Q: The target is the probable chemoreceptor glutamine deamidase CheD from Pseudomonas: MNAAIKEVPEAYLKPGEFRFATSPTRMRTILGSCVAITLWHPQRRIGGMCHFMLPSRVRCSTALNGLYADEAIELFIRQAHAHDTEPEDYQLKLFGGGEMFPELQRHVPFGDVARLNVNAALEMAALYHLDLIAHDMGSTGHRTIVFDLCTGDVWVRHQPIRTRH

The starting minibinder is: QFSLKGMSPENIIKYLKFEQKMLELLMNGDEAEAERFLNEGFKELPLPGDEEDEEEEEFRRIRNDRRRRR

Predicted complex (target, then binder):
Amino acid sequence: MNAAIKEVPEAYLKPGEFRFATSPTRMRTILGSCVAITLWHPQRRIGGMCHFMLPSRVRCSTALNGLYADEAIELFIRQAHAHDTEPEDYQLKLFGGGEMFPELQRHVPFGDVARLNVNAALEMAALYHLDLIAHDMGSTGHRTIVFDLCTGDVWVRHQPIRTRH
Amino acid sequence: QFSLKGMSPENIIKYLKFEQKMLELLMNGDEAEAERFLNEGFKELPLPGDEEDEEEEEFRRIRNDRRRRR
């Protein structure tokens, strides 16, 4: 039966992808130690999502890259202004930053990426006076999230790691 | 209300391994290789809508109305 199907377009955001939308859509991503930012304007029902992987980089390019938390926030600020809104009027949510399997992380020379990303997300929210209304970050294991632009809701499935030790 | 679809554990692991490889490339300073890997490797991943088990419905709803109701 296909009548009256309320299917909203769904997009999967790859790492570093920044997406801002002004029409009904759902945005999905899977997060290990990375963090997703969701921003939603409650009156206009517009907003975006970005899946960043690291807090920052030494920039040698003028192009913004959503792989980095500080640049993802700047991409958002530009979109908010382009739509005649203020960043402070959006509702911010943060997801991810779960500690993954030790063997997958032992080749990372910079320590606990999950913790670094969680801290970066919180610091960016404070620095730019963003309205952080909810978060689901930290702990262990991956998350799958679906951001529904129609409502501003984010649906989260979190699978903590069952330890062997 | 809409129906949420999950992804099989096997396919989730593929996405997580993809993320880990991306992190390794970026942290080693190889941004050009990371971008190539992202563009080519992501195409190899299964699409979320083509293979899902609909019985994975353990999503929690994170609402936004608590802070904005006056």

A: All structures and changes in binding described here are computed predictions, unconfirmed by measurement.

Q: What does L4→F/E19→Q/E57→V do to the binder?

A: It is predicted to be beneficial and becomes the current lead. Binder F4 adds packing against target R26, and V57 gains contact with target R157. In the first helix, Q19 hydrogen-bonds to the target's I30 backbone instead of G32, S33 and C34. The gain cannot be assigned to one substitution.

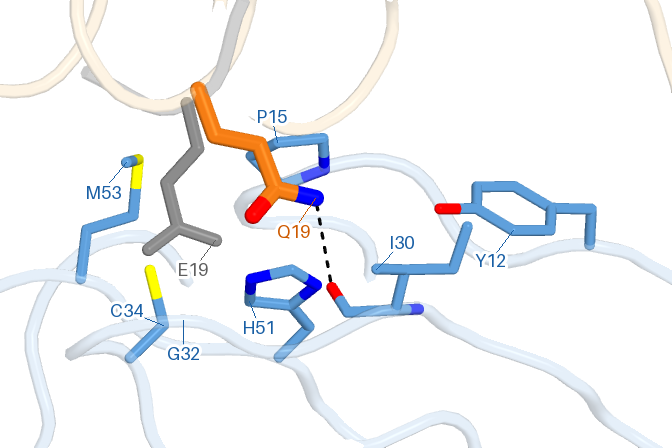
E19→Q near target I30, G32 and C34, with the old side chain gray, the new one orange and target residues blue. Dashes in these pictures mark polar contacts in a single prediction; the text goes by what most predictions agree on, which may be fewer bonds.

Q: And P48→A/R63→L/R69→W?

A: This ranks lower. Loop residue P48 rests against target Y12 and R28, contacts that the smaller alanine loses. L63 drops a backbone hydrogen bond to target K93, while W69 only grazes the surface.

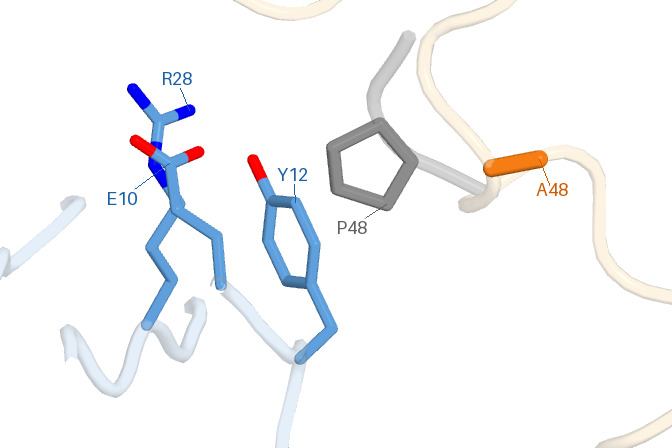
P48→A beside target Y12 and R28.

Q: How does F59→W/R60→W/D65→Y fare?

A: The calculation disfavors it. On the binder's second strand, W59 touches more of the target, adding I145 and V146, but W60 forfeits the salt bridge to target D136. Y65 finds no lasting partner. Extra bulk may not repay the lost charge pair.

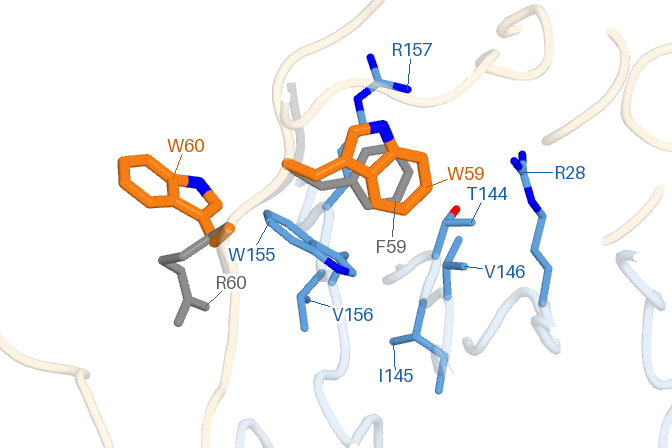
F59→W/R60→W beside target T144, W155 and V156.

Q: What about F4→W/F42→L/F59→Y/R69→E?

A: It is expected to hurt badly. L42, in the second helix, loses the phenylalanine's contact with target Y12. W4 keeps the same partners, Y59 adds a hydrogen bond to target T144, and E69 has no steady contact. Weaker packing around Y12 may contribute, but hardly explains so large a drop.

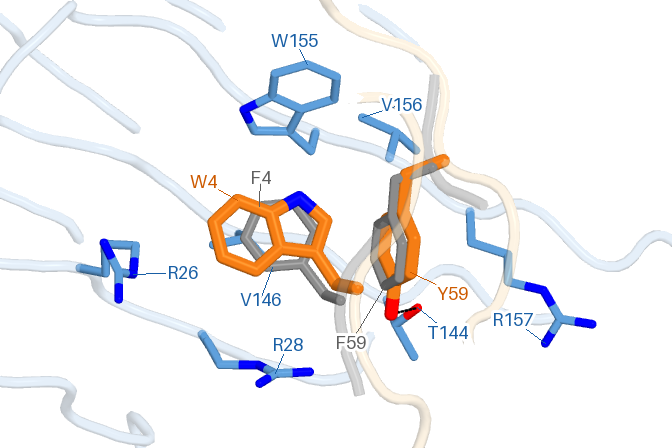
F4→W/F59→Y near target R26, T144 and W155.

Q: Where does F2→Y/M7→K/L16→T/Q20→R land?

A: It ranks below the current lead. Helix residue L16 packs against target M100 and H142; threonine instead touches F101 and hydrogen-bonds to H142, possibly a poor trade for nonpolar burial. K7 reaches target Y12, R20 lies against target F101 and F110, and Y2 stays on target W155.

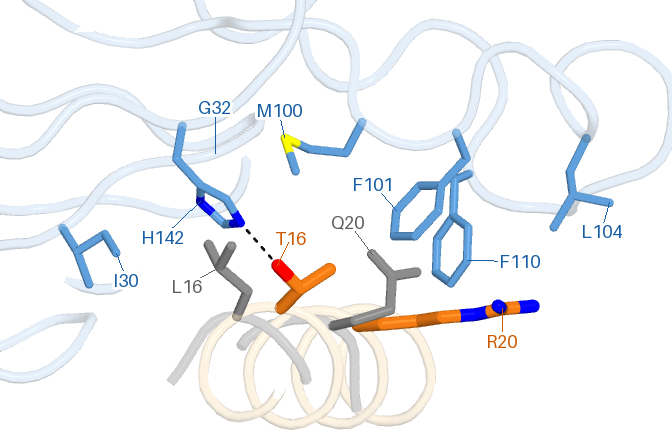
L16→T/Q20→R near target M100, F101, F110 and H142.

Q: What follows from R60→Y/I62→A/R69→M?

A: The set is predicted to be neutral, so the current lead stays. Y60 replaces the salt bridge to target D136 with a hydrogen bond and packing. A62 loses target K93 and V156 but retains backbone pairing with V154, while M69 settles along target L132 to H135. Gains and losses may cancel.

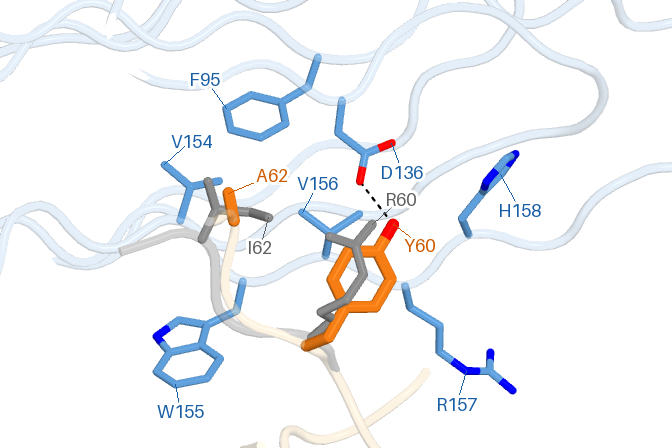
R60→Y/I62→A near target F95, D136 and V156.

Q: And N39→D/N64→S?

A: The ranking is about the same, and neither is kept. Position 39 scarcely reaches target K14 either way. In the tail, S64 preserves packing on target W40 and the hydrogen bond to K93, suggesting another small polar residue can serve.

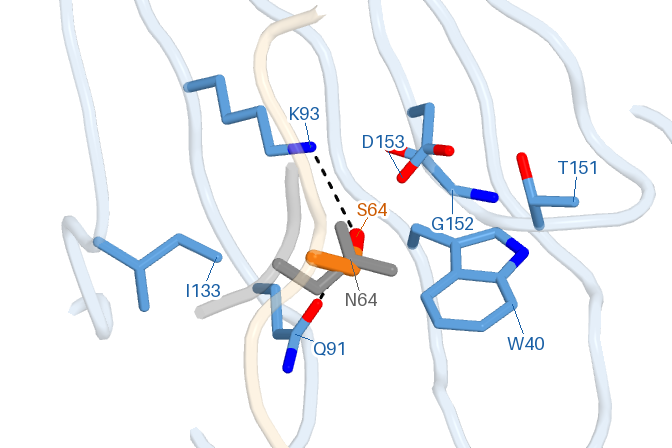
N64→S beside target W40, Q91 and K93.

Q: What does F4→Y/Y15→V/I62→V/R66→S bring?

A: It is predicted to be neutral and is set aside. Y4 keeps its partners, and V62 still meets target F95 and V156. V15 loses target Y12, and S66 loses a salt bridge to target D131. New contacts, including binder L47 against target Y12, may compensate.

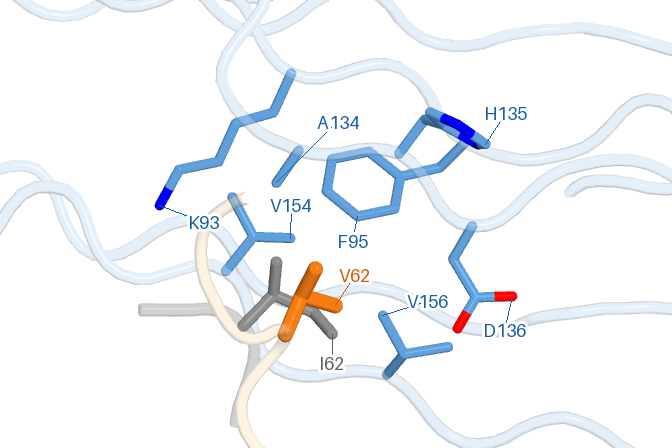
I62→V beside target F95, V154 and V156.

Q: How about F2→K/Y15→H?

A: The pair is expected to help and becomes the current lead. Like tyrosine, H15 packs against target Y12 and I30, but it also hydrogen-bonds to Y12. K2 still lies on target W155, where lysine can suit an aromatic face. Either could account for the gain.

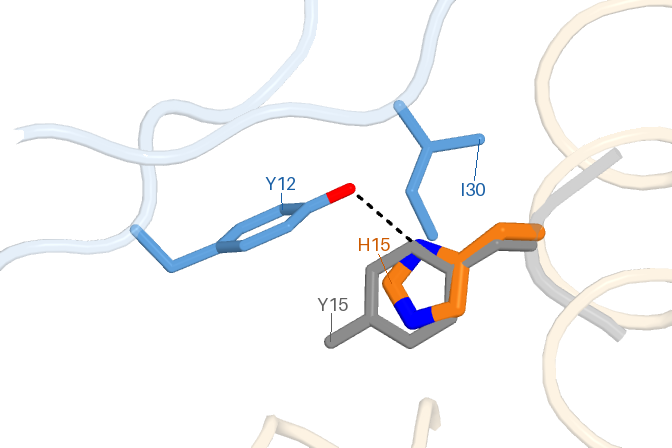
Y15→H beside target Y12 and I30.

Q: What happens with K5→R/F42→W?

A: The calculation shows little change, and the pair is dropped. R5 retains the hydrogen bond to target R28, which uses the binder's backbone. W42 adds target L13 to its neighbors, but binder H15 loses its hydrogen bond to target Y12, perhaps offsetting that.

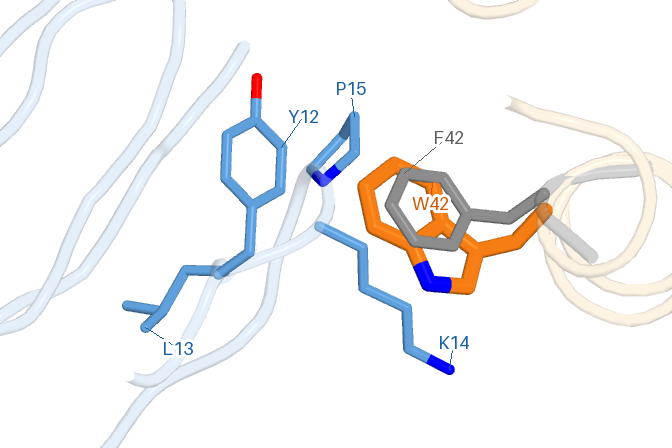
F42→W beside target Y12, L13, K14 and P15.

Q: And F4→Y/I62→L?

A: It ranks level with the current lead, which stands. Y4 again matches phenylalanine's contacts. L62 exchanges target D136 and V156 for K93, A134 and H135, while holding F95 and the V154 backbone pairing. This site appears to accept several nonpolar shapes.

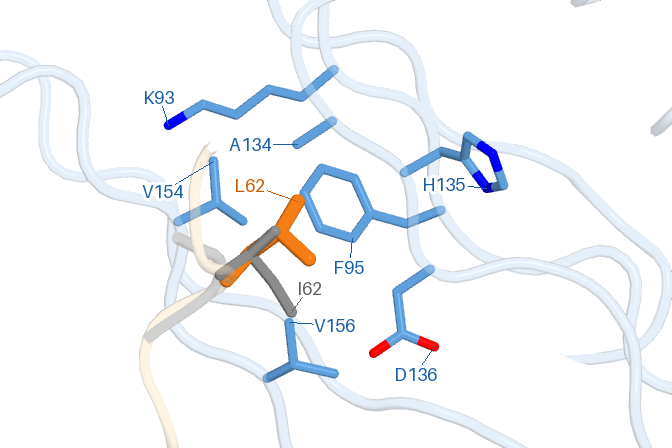
I62→L near target K93, F95 and A134.

Q: What is the effect of H15→M/L16→S/L26→M/P48→A?

A: It is predicted to be strongly deleterious. M15 leaves target Y12 and I30, S16 leaves H142, M26 leaves M53, L54 and L67, and A48 leaves Y12 and R28. The binder shifts, and its F4 loses target V146 and W155. Disturbing several packing anchors together probably outweighs the replacement contacts.

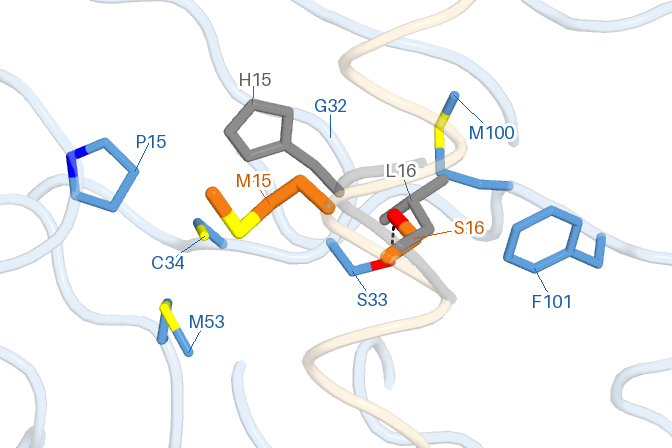
H15→M/L16→S near target P15, S33 and M100, with the old binder overlaid on the new pose.

Q: What about F4→L/G6→I/M27→L/I62→F?

A: This ranks higher and is carried forward. F62 adds packing on target V154 and a backbone hydrogen bond to K93, while I6 reaches target R157, which glycine did not. L4 and L27 give up target R26 and V113, respectively. The added nonpolar contact plausibly helps, though no substitution is isolated.

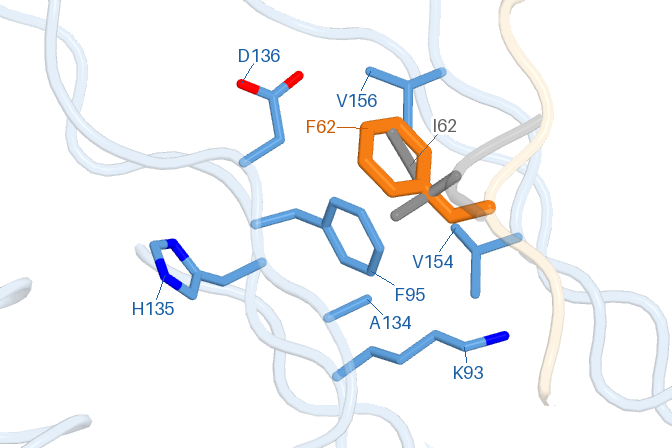
I62→F beside target K93, F95, V154 and V156.

Q: How does Q1→L/V57→W/E58→R compare?

A: It is disfavored by the calculation. W57 loses valine's packing on target R157. R58 gives up a backbone hydrogen bond to that arginine and puts a positive charge nearby, likely causing repulsion. L1 makes no lasting contact.

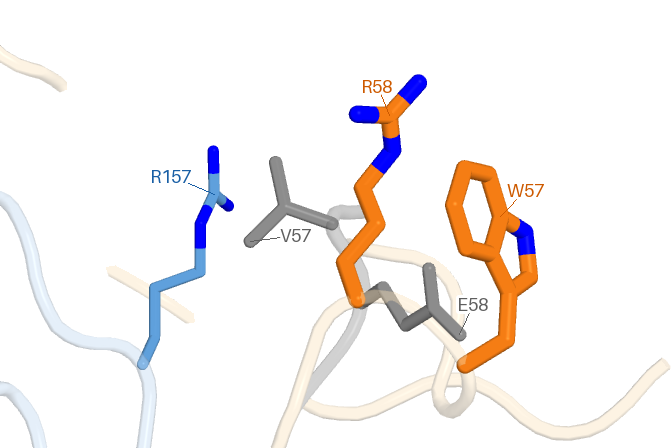
V57→W/E58→R beside target R157.

Q: And Q1→W/E31→A/F59→Y?

A: This is expected to hurt. E31, in the second helix, forms a salt bridge with target R57 and a hydrogen bond with Y68; alanine makes neither, a plausible cost. Y59 keeps its packing and hydrogen-bonds to target R28, while W1 merely brushes target W155.

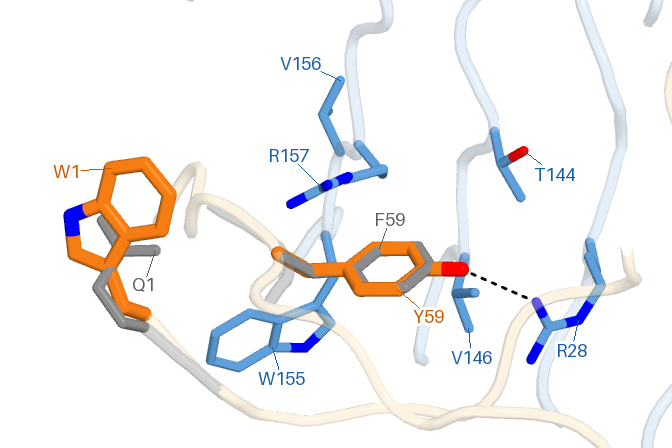
Q1→W/F59→Y near target R28 and W155.

Q: What comes of E31→I/P48→T/F59→H/R61→Y?

A: It ranks far lower. I31 and Y61 lose salt bridges to target R57 and D153, respectively. T48 leaves target Y12 and R28, and H59 leaves target T144 and V156. These losses across the interface probably accumulate.

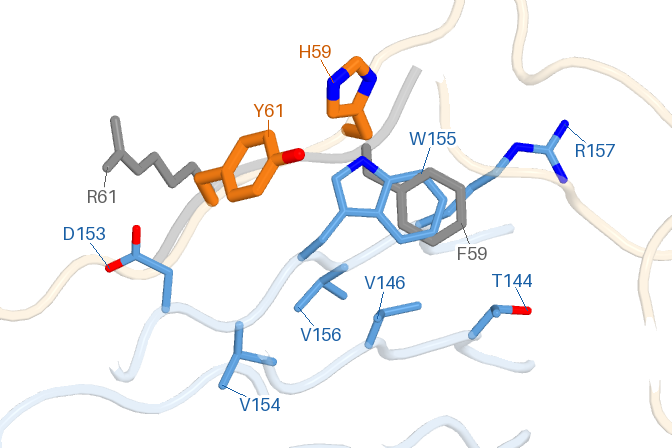
F59→H/R61→Y near target T144, D153 and W155.

Q: Which design ranks highest overall?

A: The one from the F4→L/G6→I/M27→L/I62→F round, which ranks far above the start and has a confidently predicted interface. Its net substitutions are F2→K/G6→I/Y15→H/E19→Q/M27→L/E57→V/I62→F.

Its sequence is: QKSLKIMSPENIIKHLKFQQKMLELLLNGDEAEAERFLNEGFKELPLPGDEEDEEEVEFRRFRNDRRRRR

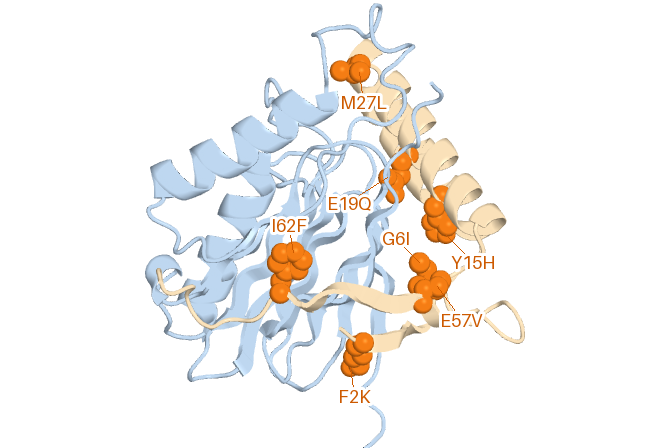
The final complex, with the target pale blue, the binder pale orange and side chains differing from the start as orange spheres.

Q: What does this target want from a binder?

A: The predictions favor a strand whose positions 60 and 62 pair with the target's V156 and V154 backbone. They favor phenylalanine at 59, arginine at 61 facing target D153, and a nonpolar residue at 62 against target F95. Binder L4, I6 and V57 add packing around target W155 and R157.

On the helical side, they favor leucines at 16 and 26 for the target's nonpolar patches, and neutral Q19 near the target's I30 backbone. Binder H15, an aromatic at 42 and P48 surround target Y12, while acidic E31 meets target R57.

They argue against a polar residue at 16, a positive charge at 58, and replacing E31, P48 or F59, although each of these verdicts rests on substitutions made in combination.